The surface this binder covers on its target, a putative pre-16S rRNA nuclease from Pseudomonadota, runs from threonine-rich strands and the loop between them to the end of a nearby helix and the chain's N-terminus.

The target's sequence is: MLLAFDFGYQRIGVATGNLLTGTATPLGAMESAGEPPWNLLDRSIEEWRPGRLLVGIPGGAGAADVATGARDFAAALKRRYGLPVVTTDEQLTSRAAESRLREARASGQMTRRVNKGDIDSHAACIIAEQWMGGPA

The starting binder, a 64-residue helical miniprotein, is: SEIERLKKEFLKIYRGDASLSEVARFAKRIYKRLARIKDPELRRKAMELKLEIDKILQERARRQ

A model of the two together, with the target as the first chain:
Amino acid sequence: MLLAFDFGYQRIGVATGNLLTGTATPLGAMESAGEPPWNLLDRSIEEWRPGRLLVGIPGGAGAADVATGARDFAAALKRRYGLPVVTTDEQLTSRAAESRLREARASGQMTRRVNKGDIDSHAACIIAEQWMGGPA
Amino acid sequence: SEIERLKKEFLKIYRGDASLSEVARFAKRIYKRLARIKDPELRRKAMELKLEIDKILQERARRQ
Repeated sequence: MLLAFDFGYQRIGVATGNLLTGTATPLGAMESAGEPPWNLLDRSIEEWRPGRLLVGIPGGAGAADVATGARDFAAALKRRYGLPVVTTDEQLTSRAAESRLREARASGQMTRRVNKGDIDSHAACIIAEQWMGGPA
Repeated sequence: SEIERLKKEFLKIYRGDASLSEVARFAKRIYKRLARIKDPELRRKAMELKLEIDKILQERARRQ
């Protein structure tokens, strides 16, 4: 099992990845109030006992501060849990997440606008799926 | 319900003599059937079953 994170200063999207099945599952978003939500993170680590953590690093224009925050978050995770932490380019993941949500709306699966927490958790799913099933 | 039937099907295979690889392949088939459920209220229950099966697979992998 692994946990993937879509970092933001206000909210952090979370997903599990199951290496036995190659599938990810959204866990929702954790609210972040000036520091990592360590109580919620500790519960997720204890519940899932992941062997690896993934953190998306946003790219593109205007993302430098969030990218720095994401890298600091990844370092803090490593320091606290002693687990391997991988960073990955979230810009491509965010576009893919938007495309998948658009496809779901077209199929009639969702007729309403998706809230922001669902989008953040879905991006974390894409991060996990790309890492588990991406090209070698 | 469909979700309860799928859970019962998984547990029957899991409790038998199937290998971890066979149980994981069966779980993936369950996940595909869960993914076809479109009702928003049932989507939450379907995701909860997927997570429950993920935990069961993780626990068995630790015993090996």

Every structure and binding outcome described here comes from computer prediction, not from experiment.

At the start, the binder's second helix lies along the target's L20, T21 and T23. Its third helix crosses the strand from target A24 to L27 and also reaches target N18, M1, E47, W48 and R49. Mutations are always in the binder, and each mutant is built on the running best and compared with it.

With L20R+K38M+K55L installed, the binder is predicted to be far inferior. No reliable bound structure emerges, so only the old contacts offer clues. Binder L20 rests against the target's own L20, while binder K55 lies on target W48 and forms a salt bridge with E47. The mutations put a charge into the first contact and remove one from the second, and either could be costly. Binder K38 sits in a loop with no lasting target contact. The starting design remains the running best.

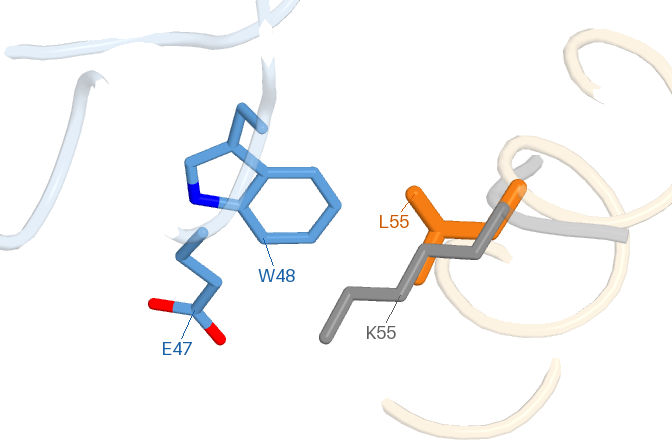
K55L beside target E47 and W48, with the old side chain in gray, the new one in orange and target residues in blue. Throughout, dashed lines are the polar contacts of just the one model drawn; the text counts only contacts that most of the models share.

The K28R+Y31F+L51K mutant should, by prediction, bind more avidly than the running best. On the second helix, R28 keeps the contact with target T21 and adds a hydrogen bond to its backbone, while F31 covers T21 and T23 as the tyrosine did. On the third, K51 lies against target T25, L27 and W48, plausibly using its hydrocarbon stem in place of leucine. Binder D54 also gains a hydrogen bond to target T25. The credit cannot be divided, and all three mutations are carried forward.

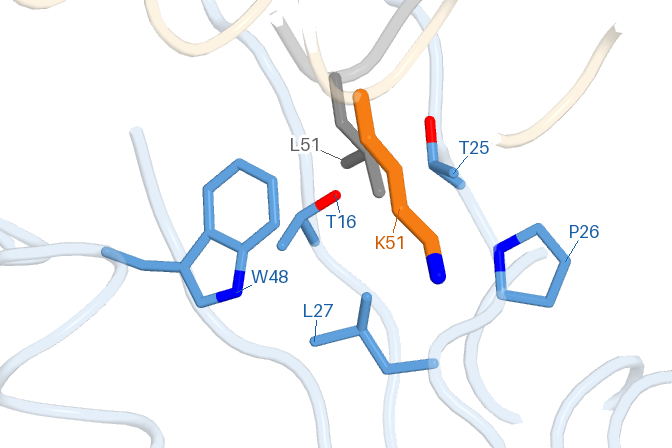
L51K with target T25, L27 and W48.

Provided R28Y+K50N+D54Q is present, the binder's modelled hold loosens sharply, and no credible complex forms. All three original side chains make hydrogen bonds: R28 to the backbone of target T21, K50 to the backbone of A24, and D54 to N18 and T25. Such bonds depend on reach and direction, so even polar replacements may fail to reproduce them.

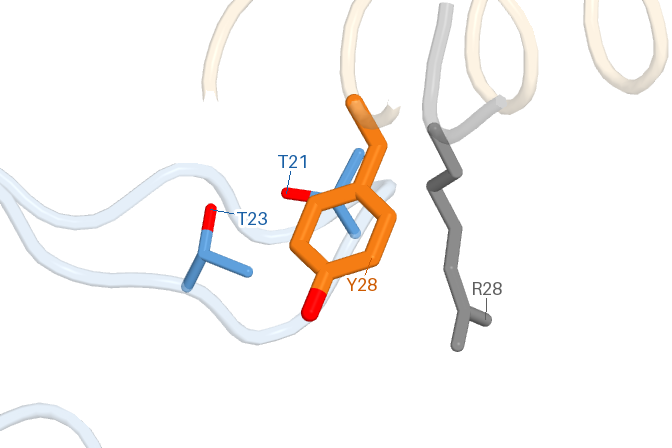
R28Y near target T21 and T23.

The calculations indicate that L20K disfavors complex formation. The binder's leucine touches target L20, whereas the lysine finds no stable partner. A leucine on the target offers nothing to a charged group, so this edge of the interface appears to prefer a hydrophobic side chain.

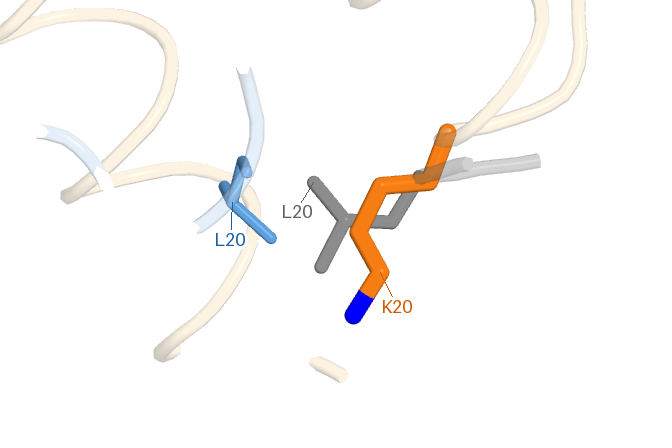
L20K opposite target L20.

With R28Y installed alone, the binder is expected to be about equivalent. The tyrosine gives up the packing and backbone hydrogen bond at target T21 and settles against T23, which may compensate. R28 stays in the running best. This result suggests that the earlier collapse of R28Y+K50N+D54Q owes more to the mutations at positions 50 and 54.

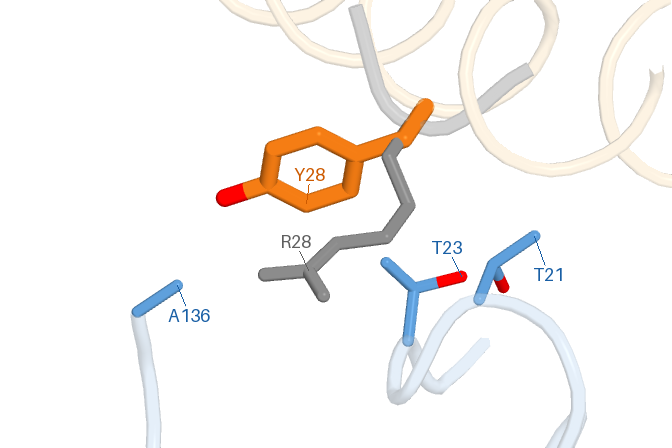
R28Y with target T21, T23 and A136.

The R28Q+K50S+K55L mutant is predicted to bind far less avidly, with no dependable placement on the target. Serine is probably too short to replace the bond from K50 to the backbone of target A24, leucine cannot form a salt bridge with E47, and glutamine may not match arginine's reach to T21. Binder K50 and K55 have now each been replaced in two badly scoring combinations, which is suggestive but isolates neither.

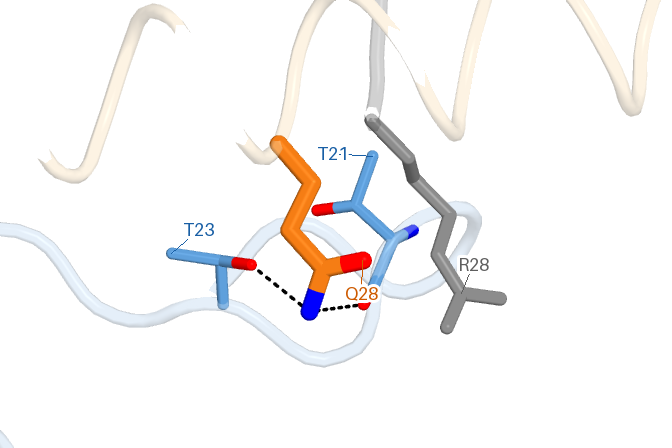
R28Q near target T21 and T23.

Provided Q58N is present, the computed hold tightens. The binder's glutamine touches target M1 and hydrogen-bonds to the backbone at W48 and R49. Asparagine, one methylene shorter, keeps the M1 contact and the W48 bond but drops the bond to R49. The contacts alone do not explain the gain, though a shorter side chain may give up less freedom on binding. Q58N joins the running best.

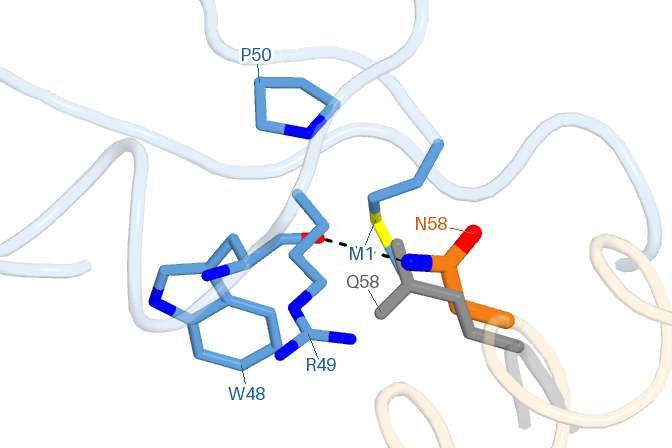
Q58N among target M1, W48 and R49.

According to the calculations, K51L+N58E+R62K works against complex formation. Binder L51 touches the same target residues as the lysine: T25, L27 and W48. E58 exchanges the hydrogen bond to the target's W48 backbone for one to the M1 backbone, and K62 loses the contact with target R49. Binder D54 also loses its bond to T25. The cost may be spread over several of these shifts.

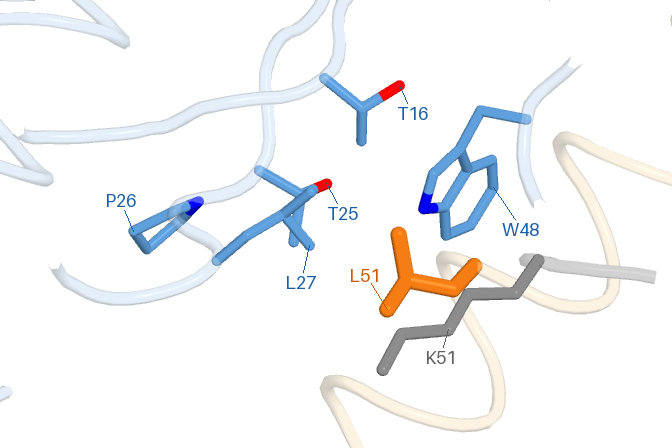
K51L against target T25, L27 and W48.

With D54S installed, the binder is predicted to be much poorer, and no trustworthy complex is found. The aspartate, in the middle of the third helix, touches target M1 and hydrogen-bonds to both N18 and T25. A short serine with a lone hydroxyl is unlikely to bridge those partners. Because this mutation stands alone, it marks D54 as an anchor of the modelled interface.

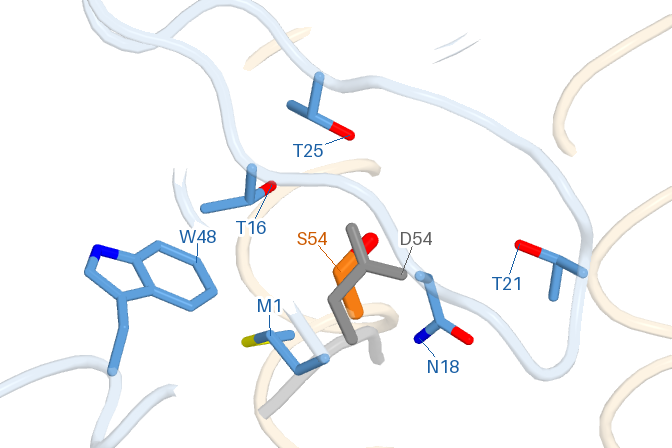
D54S with target M1, N18 and T25.

The R28K+K51L+I56R mutant should bind less avidly than the running best in the model. Binder K28 still touches target T21, L51 still meets T25, L27 and W48, and position 56 has no persistent target contact before or after. The contacts therefore leave the decline unexplained. Both mutants that restore leucine at 51 fall behind, hinting at a preference for lysine, but each carries other mutations.

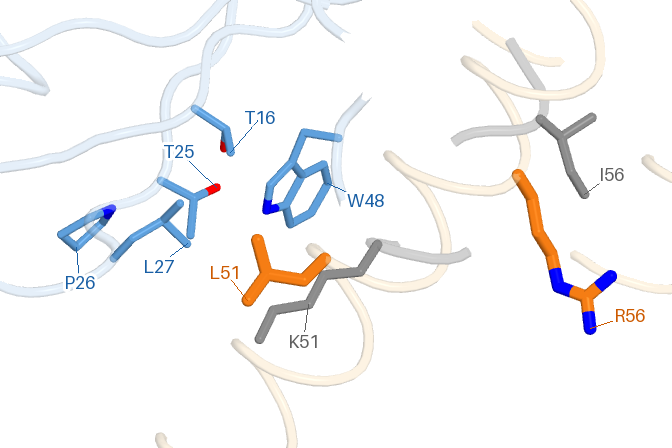
K51L and I56R, with target T25, L27 and W48.

Provided R62H is present, the predicted hold weakens greatly. Binder R62, near the end of the third helix, lies against target R49, placing like charges close together. Histidine keeps the contact and adds a hydrogen bond to the R49 backbone, while binder D54 gains contact with target W48. These changes look helpful and do not account for the loss, a reminder that an extra hydrogen bond guarantees nothing.

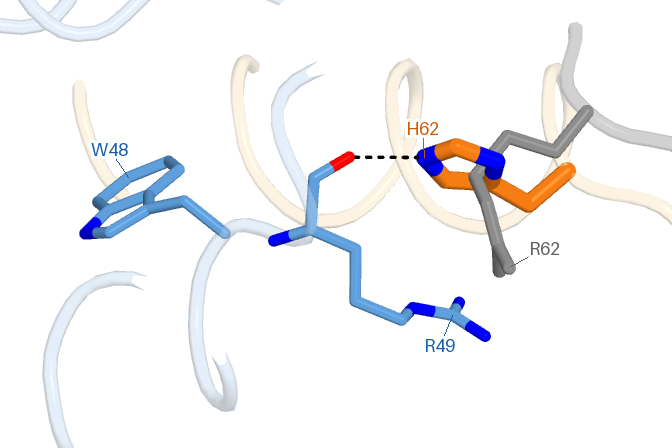
R62H beside target W48 and R49.

The calculations indicate that E59D+A61K+R62L favors complex formation. Binder E59 only grazes target R49, but D59 forms a salt bridge with it. L62 rests against the same arginine without opposing its charge, and K61 reaches target L20, which the alanine hardly met. Better charge matching around R49 is a plausible reason, though no single mutation can claim the gain. All three enter the running best.

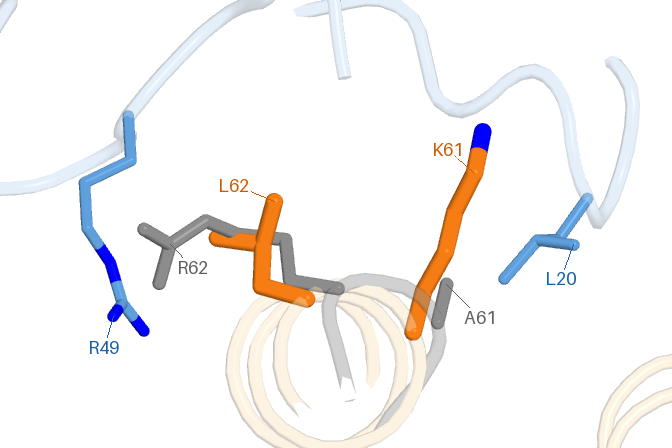
R62L and A61K with target R49 and L20.

With A24N+K51E+L62M installed, the binder is expected to be greatly inferior, and it finds no convincing bound position. Asparagine at 24 brings a polar group to where alanine touches target L20. Glutamate at 51 reverses the charge on a side chain lying over target T25, L27 and W48, not far from the acidic E47. Methionine replaces the leucine against R49. The charge reversal is a reasonable suspect, but it is not tested alone.

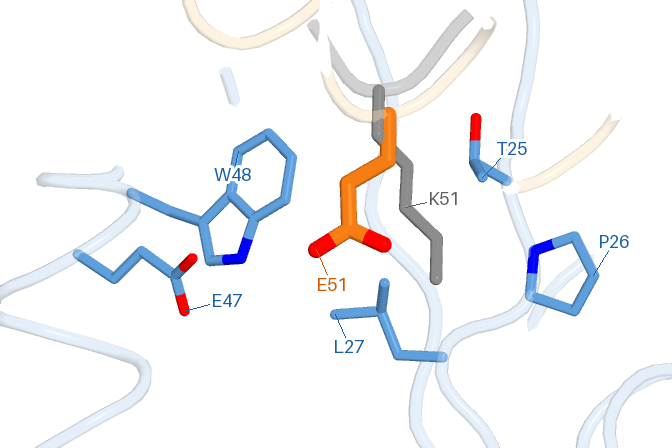
K51E near target L27, E47 and W48.

The L20Q+R28L+K61E mutant is computed to bind much less avidly. All three positions engage target L20 in the running best: binder L20 and K61 lie against it, and R28, besides touching T21, now bonds to the L20 backbone. Q20 and E61 merely brush that leucine, while L28 cannot make the bond and meets target A136 instead. Losing this loop from several sides probably explains the drop.

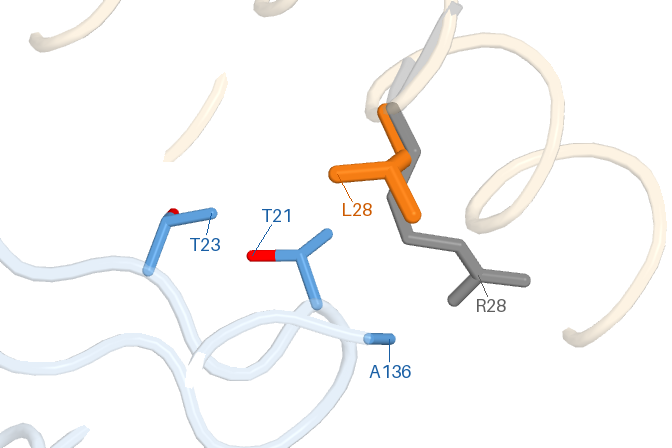
R28L with target T21, T23 and A136, showing the old binder overlaid on the new pose.

Provided A24V is present, the modelled hold loosens. Valine keeps alanine's contact with target L20 and adds one with T21, but binder L20 parts from target L20, and binder M47 from target T25. The larger, branched side chain seems to act as a wedge, gaining locally while displacing the binder elsewhere.

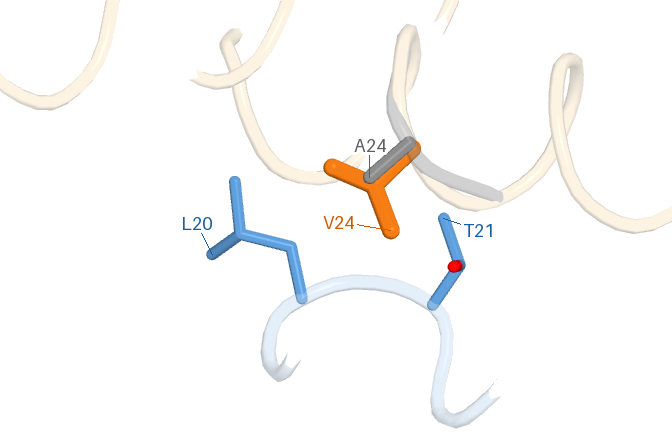
A24V beside target L20 and T21, with the old binder superposed on the new pose.

The calculations indicate that R28A+F31L+K55Q strongly disfavors complex formation. A28 loses the bond to the target's L20 backbone and scarcely reaches T21, although L31 still covers T21 and T23. Q55 stays on target W48 but trades the E47 salt bridge for a hydrogen bond. Binder D54 gains target W48 and loses M1, binder M47 leaves T25, and binder K50 loses a bond to T23. Changes this widespread suggest that the whole binder shifts.

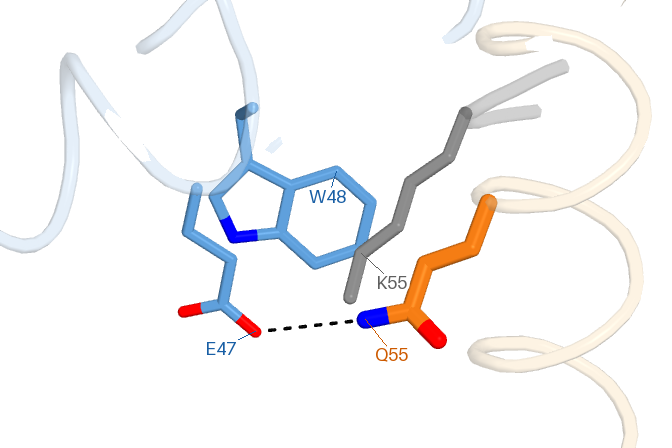
K55Q with target E47 and W48.

The best design overall carries K28R+Y31F+L51K+Q58N+E59D+A61K+R62L. It has a confidently modelled interface and is predicted to bind far better than the starting binder.

Its sequence is: SEIERLKKEFLKIYRGDASLSEVARFARRIFKRLARIKDPELRRKAMELKKEIDKILNDRKLRQ

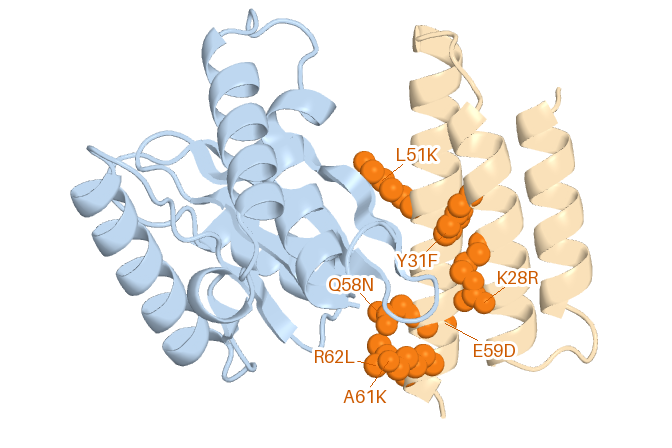
The final complex, with the target in pale blue, the binder in pale orange and side chains that differ from the start as orange spheres.

For this target, the predictions favor a polar center on the binder's third helix. The clearest requirement is D54, bridging target N18 and T25. Nearby, K50 bonds to target T23, T25 and the A24 backbone, and M47 covers T25 and P26. Lysines at 51 and 55 lie on target W48, with K55 also pairing with E47, although the support for all three lysines comes from combined mutations. At 58, the short amide of asparagine is preferred to glutamine. Around target R49, the favored combination is acidic D59 with nonpolar L62.

At the target's L20 and T21 loop, the predictions favor a hydrophobic binder L20 and a small A24, with K61 alongside and F31 over T21 and T23. Position 28 accepts arginine or tyrosine about equally. They disfavor serine at 54, lysine at 20, valine at 24 and histidine at 62, and, less certainly, replacing the lysines at 50, 51 and 55.